Biochemist: A binder for this site has to cover greasy helical faces while negotiating the charged and polar side chains around them. The target is the cyanobacterial CRISPR protein Csm2: MLGNIRSLKTPKSLRGYSIRNLVTHTKALGYYLAEQNVKTNQVRKFLDAINRVKAELRQEDSISLDKLEVELQVLKPKLAYAVGRSDKRERPALDSFSQVISAAIDSITRVDLIKTEEDKERFREDFYHLVYLIESVIAYHKAAGGRNQ

The starting design is a 65-residue minibinder: GEEERREKERFKKEIERLAKELYNRTEPSFLKFIANLGLAVAKQAEKMTIEELKNTANYLKEKLQ

Backbone model:
């Protein structure tokens, strides 16, 4: 018998998030953003920042995970700043978006544990799920009638 | 109709409860991530299908184990 039956459960990390549920959950967040009049440009700048990190990951021989962690972590105060500048109509949904992205960044940037090639691959998998999450939220925001300006 | 709306409200309240339990744990940021997404589902419950709501509730229960 395996000594850890819990290894049969979905891992408690972004890469282990059920894709079916992630689609449903990002749909809900995108709908919420549209309902509260958050504009696409208010969230797209974070997708642009994530795409810069994505481009760096594709250049594996030049990658520094410490640098990528810093690039991701600096998004958190930018998200908090965007929430602080938002009007009261937008703020609840933008705050939800900010908290989701901030928690996801914290989940994938445990750099004290990123030392081996296996750790780097886990980071890569988690990061691609983060990219998917943001892209999906923006797609559903647009599908729900979200406005660019 | 009315039965479907009542069932969605039941799942919405269950999702809210489960998400608050996840958020109140002192566990890793991943649980806060799931909790925040779950709260978004609850806020949009009337736009979600019963299957989506049920799957969400079951997923949150699984992560509380």
């Amino acid at each position: 018998m395996l000594g850890n039956i819990r290894s049969l459960k979905t891992p408690k990390s972004l890469r282990g998030y059920s894709i079916r549920n992630l689609v449903t959950h990002t749909k809900a967040l995108g709908y919420y953003l549209a309902e509260q009049n958050v504009k696409t440009n208010q969230v797209r700048k974070f997708l642009d920042a994530i795409n810069r990190v994505k481009a760096e990951l594709r250049q594996e021989d030049s990658i520094s995970l410490d640098k990528l962690e810093v690039e991701l972590q600096v998004l958190k105060p930018k998200l908090a700043y965007a929430v602080g500048r938002s009007d009261k109509r937008e703020r609840p949904a933008l705050d939800s978006f900010s908290q989701v992205i901030s928690a996801a960044i914290d989940s994938i940037t445990r750099v004290d544990l990123i030392k081996t090639e296996e750790d780097k691959e886990r980071f890569r998998e988690d990061f691609y799920h983060l990219v998917y999450l943001i892209e999906s939220v923006i797609a559903y925001h647009k599908a729900a009638g979200g406005r660019n300006q | 109709g009315e039965e479907e709306r009542r069932e969605k409200e039941r799942f919405k309240k269950e999702i809210e409860r489960l998400a608050k339990e996840l958020y109140n744990r002192t566990e890793p940021s991943f649980l806060k991530f799931i909790a925040n997404l779950g709260l978004a589902v609850a806020k949009q419950a009337e736009k979600m299908t019963i299957e989506e709501l049920k799957n969400t509730a079951n997923y949150l229960k699984e992560k509380l184990q």

Structural biologist: Every structure and binding outcome here is computed, not measured. The binder's second helix lies across target Y17, H25, A28, L29 and V100, with its third helix alongside. Each variant is compared with the template, the best design so far.

Biochemist: Does K63D make a better binder than the starting template?

Structural biologist: No, they are predicted to be on par. In the third helix, lysine hydrogen-bonds to the backbone of target T10, whereas aspartate finds no lasting partner. That bond seems dispensable.

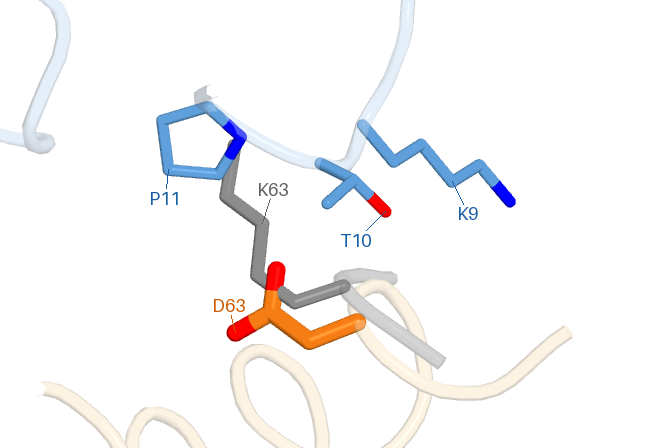
K63D near target K9, T10 and P11, with the old side chain gray, the new one orange and target residues blue. Only one of the repeated predictions is pictured each time, with dashes for its possible hydrogen bonds; only those that persist from model to model count as bonds in the text.

Biochemist: Does Q44M favour binding or disfavour it?

Structural biologist: It is predicted to favour it, and joins the template. This second-helix glutamine rests against target A28, Y31 and Y32 and hydrogen-bonds to E35. Methionine trades that bond for packing against the same residues, while binder S29 gains target A103. A flexible, nonpolar chain probably suits the tyrosine rings better.

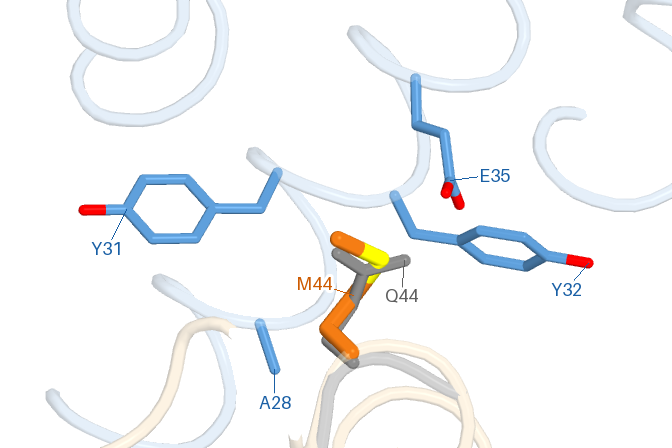
Q44M with target A28, Y31, Y32 and E35.

Biochemist: Might K32Y bind more poorly?

Structural biologist: No, binding should be similar. This second-helix lysine grazes target A103, and tyrosine settles against it. Polar bonds appear elsewhere, including a salt bridge from binder K47 to target E35, but packing with target L29 and Y31 recedes. The changes may cancel.

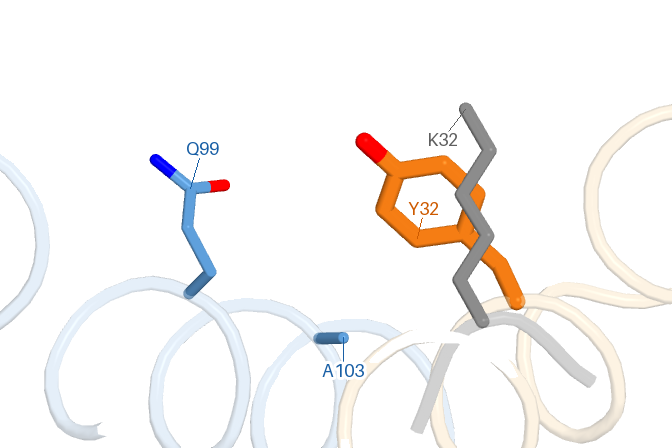
K32Y with target Q99 and A103.

Biochemist: True or false: F33L costs some binding.

Structural biologist: False; it gains predicted binding and is carried forward. From the second helix, phenylalanine reaches target L14, Y17, V100, A103, A104 and L133. Leucine gives up L14 and L133, while binder F30 gains a backbone hydrogen bond to target S107. Perhaps the smaller side chain lets the helix seat better.

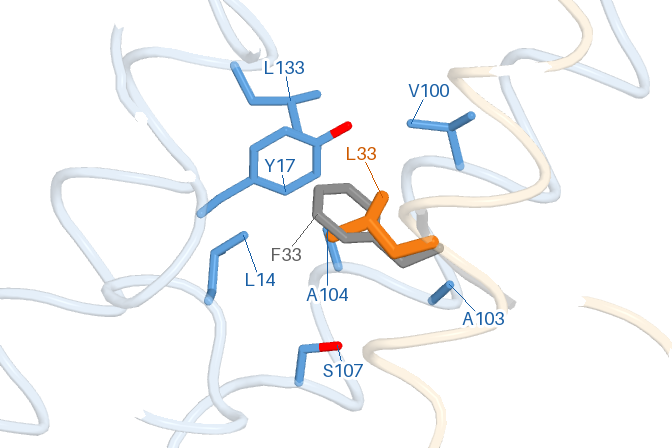
F33L with target Y17, V100, A103, A104 and their neighbours.

Biochemist: Is the Y23K variant an improvement?

Structural biologist: No, it is modelled as level with the template. Neither side chain engages the target steadily from this first-helix position.

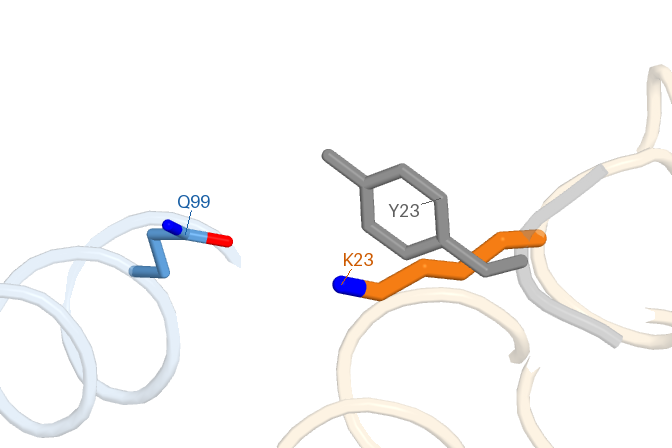
Y23K with target Q99.

Biochemist: Does F30S help or hinder?

Structural biologist: It helps in the predictions, so the template takes it. Near the start of the second helix, phenylalanine touches target K12, S13, L14, Y17 and S107. Serine keeps only the backbone hydrogen bond to S107. The contacts don't explain the gain, though the ring may have been an awkward fit.

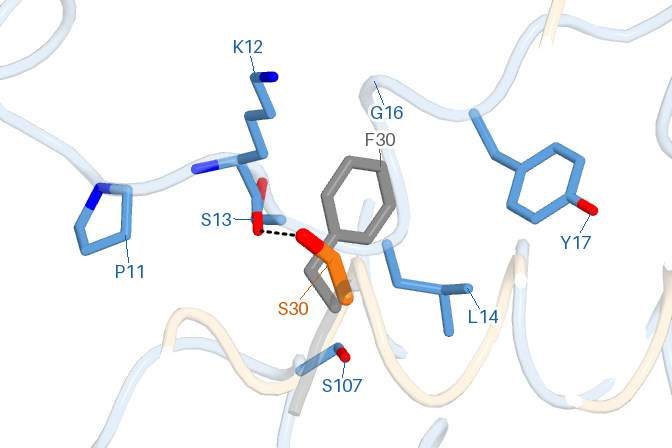
F30S with target K12, S13, L14, Y17 and S107.

Biochemist: Might M44F be expected to bind more poorly?

Structural biologist: Yes, poorer binding is expected, so methionine stays. Both residues meet target Y31, Y32 and E35. Despite some new contacts elsewhere, binder K47 loses target Y31 and binder M48 loses target K27. I infer that this spot wants pliability as well as hydrophobicity, which a rigid ring cannot offer.

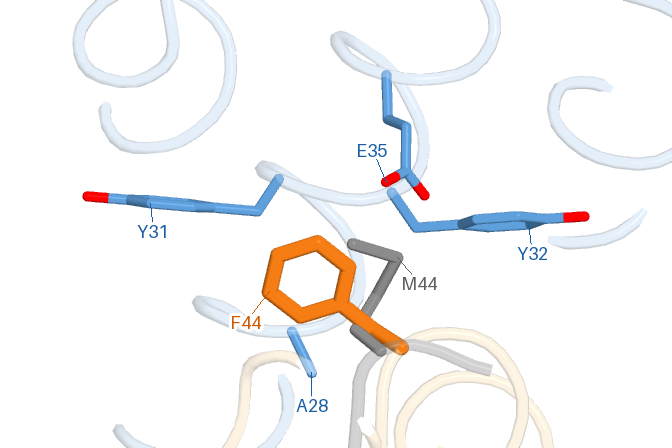
M44F with target A28, Y31, Y32 and E35.

Biochemist: True or false: A40G sacrifices binding.

Structural biologist: False; predicted binding is retained, without a gain. Alanine, midway along the second helix, contacts target A28 and L29. Glycine only brushes A28, but binder M44 now reaches that residue, possibly compensating.

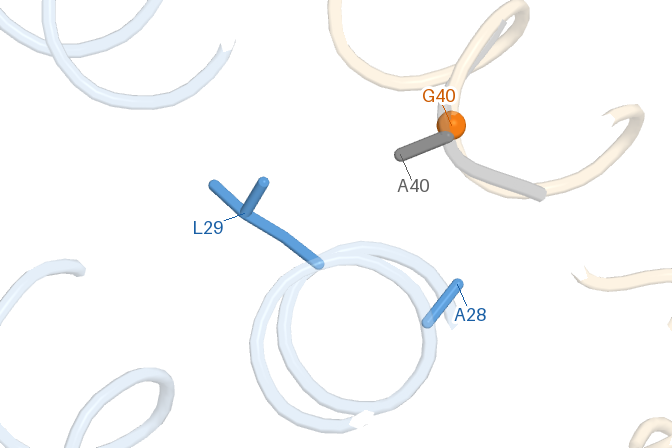
A40G with target A28 and L29.

Biochemist: Does L37K give a better binder?

Structural biologist: No, it is predicted to be far poorer. This second-helix leucine nestles among target Y17, H25, L29 and V100. With lysine, no reliable bound arrangement emerges, so there are no new contacts to read. Burying a charge in such nonpolar surroundings is the likely problem.

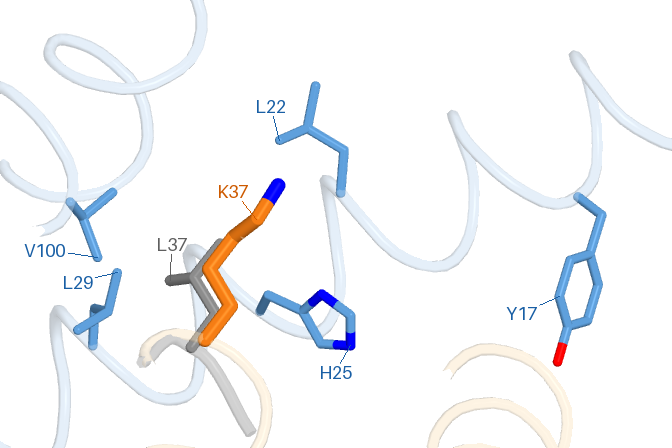
L37K with target Y17, L22, H25, L29 and V100.

Biochemist: And does L37A favour binding or disfavour it?

Structural biologist: Neither, the predictions suggest, and leucine stays. Alanine keeps only target H25, while binder E52 adds packing against target K27. Leucine's bulk appears optional, which supports blaming lysine's charge.

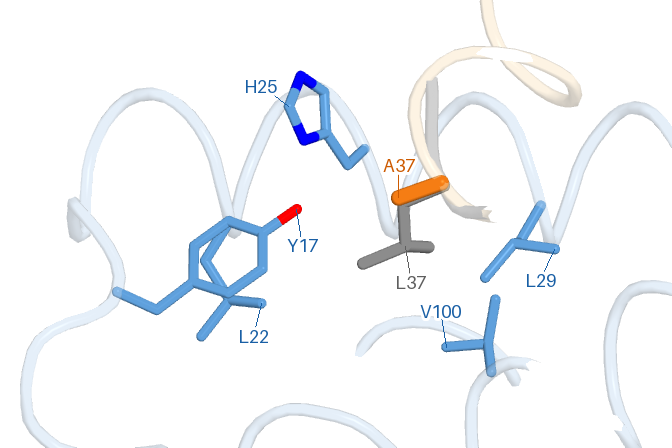
L37A with target Y17, L22, H25, L29 and V100.

Biochemist: Should we expect weaker binding from N55S?

Structural biologist: No, it should be much the same. In the third helix, asparagine skims target R20 and N21, and serine hydrogen-bonds to N21. Such a bond may merely replace one made with water.

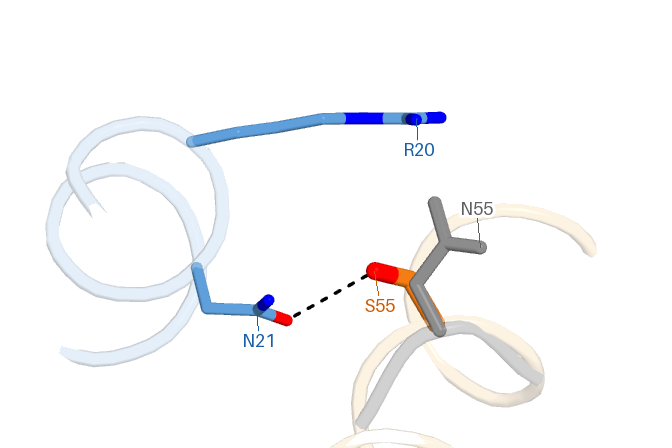
N55S with target R20 and N21.

Biochemist: True or false: P28N loses some binding.

Structural biologist: False; predicted binding improves, and this becomes the template. Proline, in the loop before the second helix, lightly touches target P11 and K12. Asparagine makes no persistent contact, but binder L33 now reaches target L133. Freeing the backbone from proline's ring may let the helix settle, though that is inference.

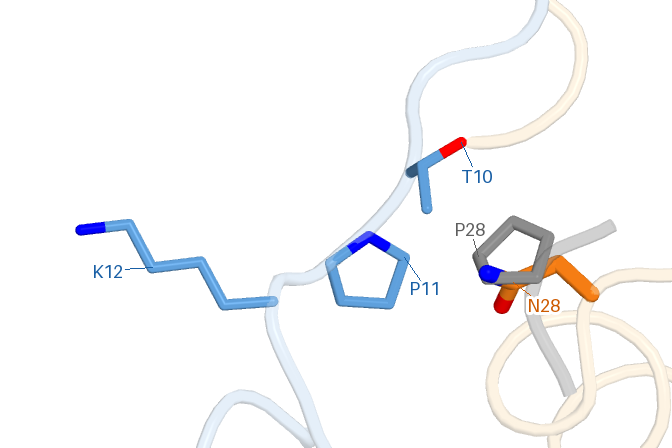
P28N with target T10, P11 and K12.

Biochemist: Is M48F better than this template?

Structural biologist: No, they are computed to be on par. From the loop after the second helix, methionine covers target T24, K27 and A28. Phenylalanine adds Y31, but binder E52 loses its salt bridge to target K27, perhaps an even trade.

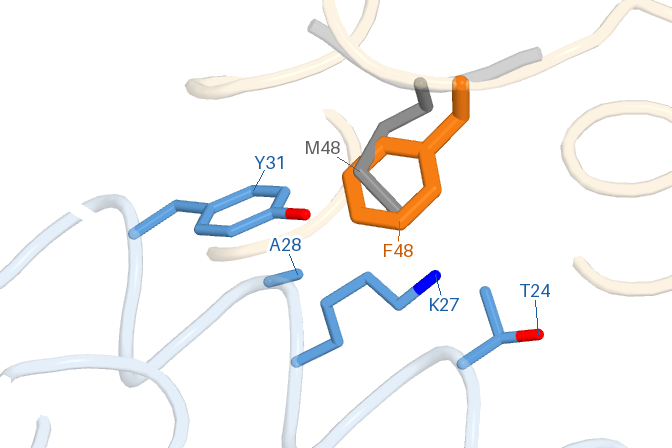
M48F with target T24, K27, A28 and Y31.

Biochemist: Which way does N55D push binding?

Structural biologist: Neither way, in the predictions. Aspartate turns asparagine's glancing contact into a salt bridge with target R20. As with serine, the cost of shedding water may offset the new bond.

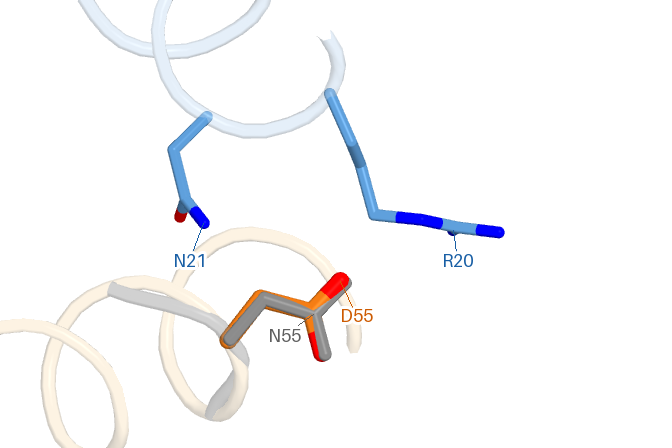
N55D with target R20 and N21.

Biochemist: Might K63R bind less well?

Structural biologist: No, similar binding is expected. Lysine by now only grazes target L8, while arginine hydrogen-bonds to the backbone of target K9. Together with the aspartate variant, that suggests bonds to this target loop count for little.

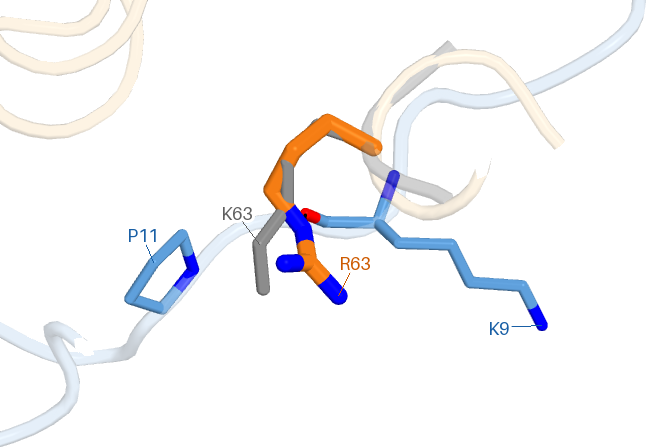
K63R with target K9 and P11.

Biochemist: True or false: A40L costs binding.

Structural biologist: False; modelled binding holds level. Leucine keeps target L29, leaves A28 and reaches Y32 and S96. Binder M44 picks up target A28, but binder L33 loses target L133. From glycine to leucine, the interface seems to adjust without net benefit.

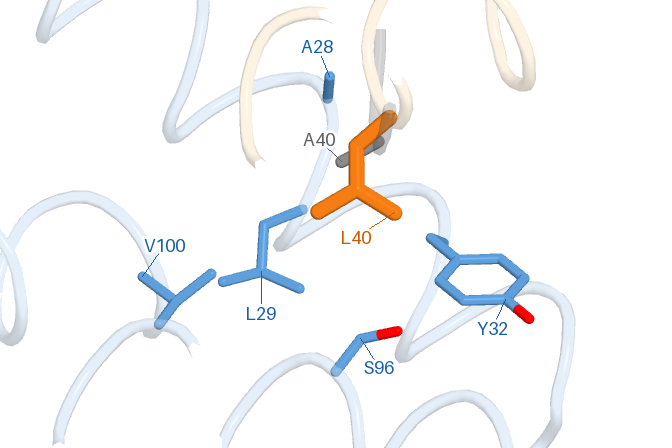
A40L with target A28, L29, Y32, S96 and V100.

Biochemist: Does R25Q improve on the template?

Structural biologist: No, they are predicted to be about equal. Neither first-helix residue holds on to the target. Binder S30 loses its backbone hydrogen bond to target S107, at no evident cost.

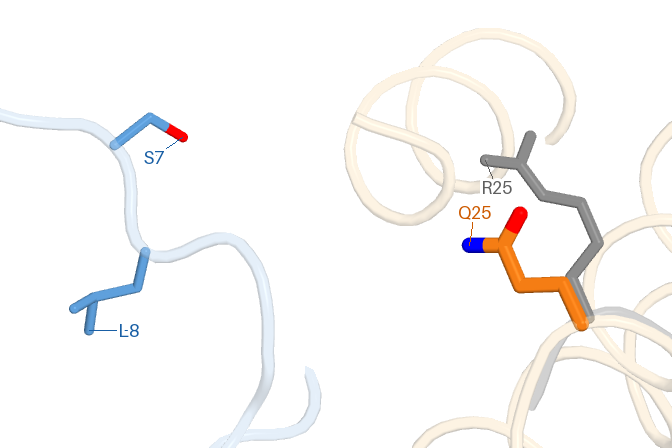
R25Q with target S7 and L8.

Biochemist: Which design comes out best overall?

Structural biologist: The one carrying Q44M, F33L, F30S and P28N. It is predicted to bind far better than the starting design, with a confidently modelled interface: GEEERREKERFKKEIERLAKELYNRTENSSLKLIANLGLAVAKMAEKMTIEELKNTANYLKEKLQ

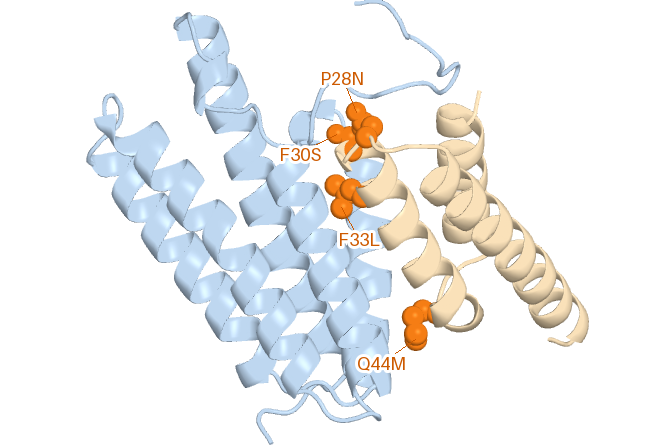
The whole final complex, with the target pale blue, the binder pale orange and side chains that differ from the start as orange spheres.

Biochemist: So what does this target want from a binder?

Structural biologist: The predictions favour a helix with a nonpolar face of modest bulk. That means leucine at binder 33, against target Y17, V100, A104 and L133; leucine or alanine at binder 37, by target H25; and flexible methionine at binder 44, against target Y31 and Y32. Where that helix begins, they prefer serine to phenylalanine at binder 30 and asparagine to proline at binder 28.

The third helix adds contacts from binder E52, T56 and Y59 to target K27, H25 and Y17 respectively, though no variant tests those binder positions. Extra bulk at binder 40 or 48 and new polar bonds at binder 55 or 63 bring no predicted gain. The predictions argue against phenylalanine at binder 30, 33 and 44 and, most strongly, against burying lysine's charge at binder 37.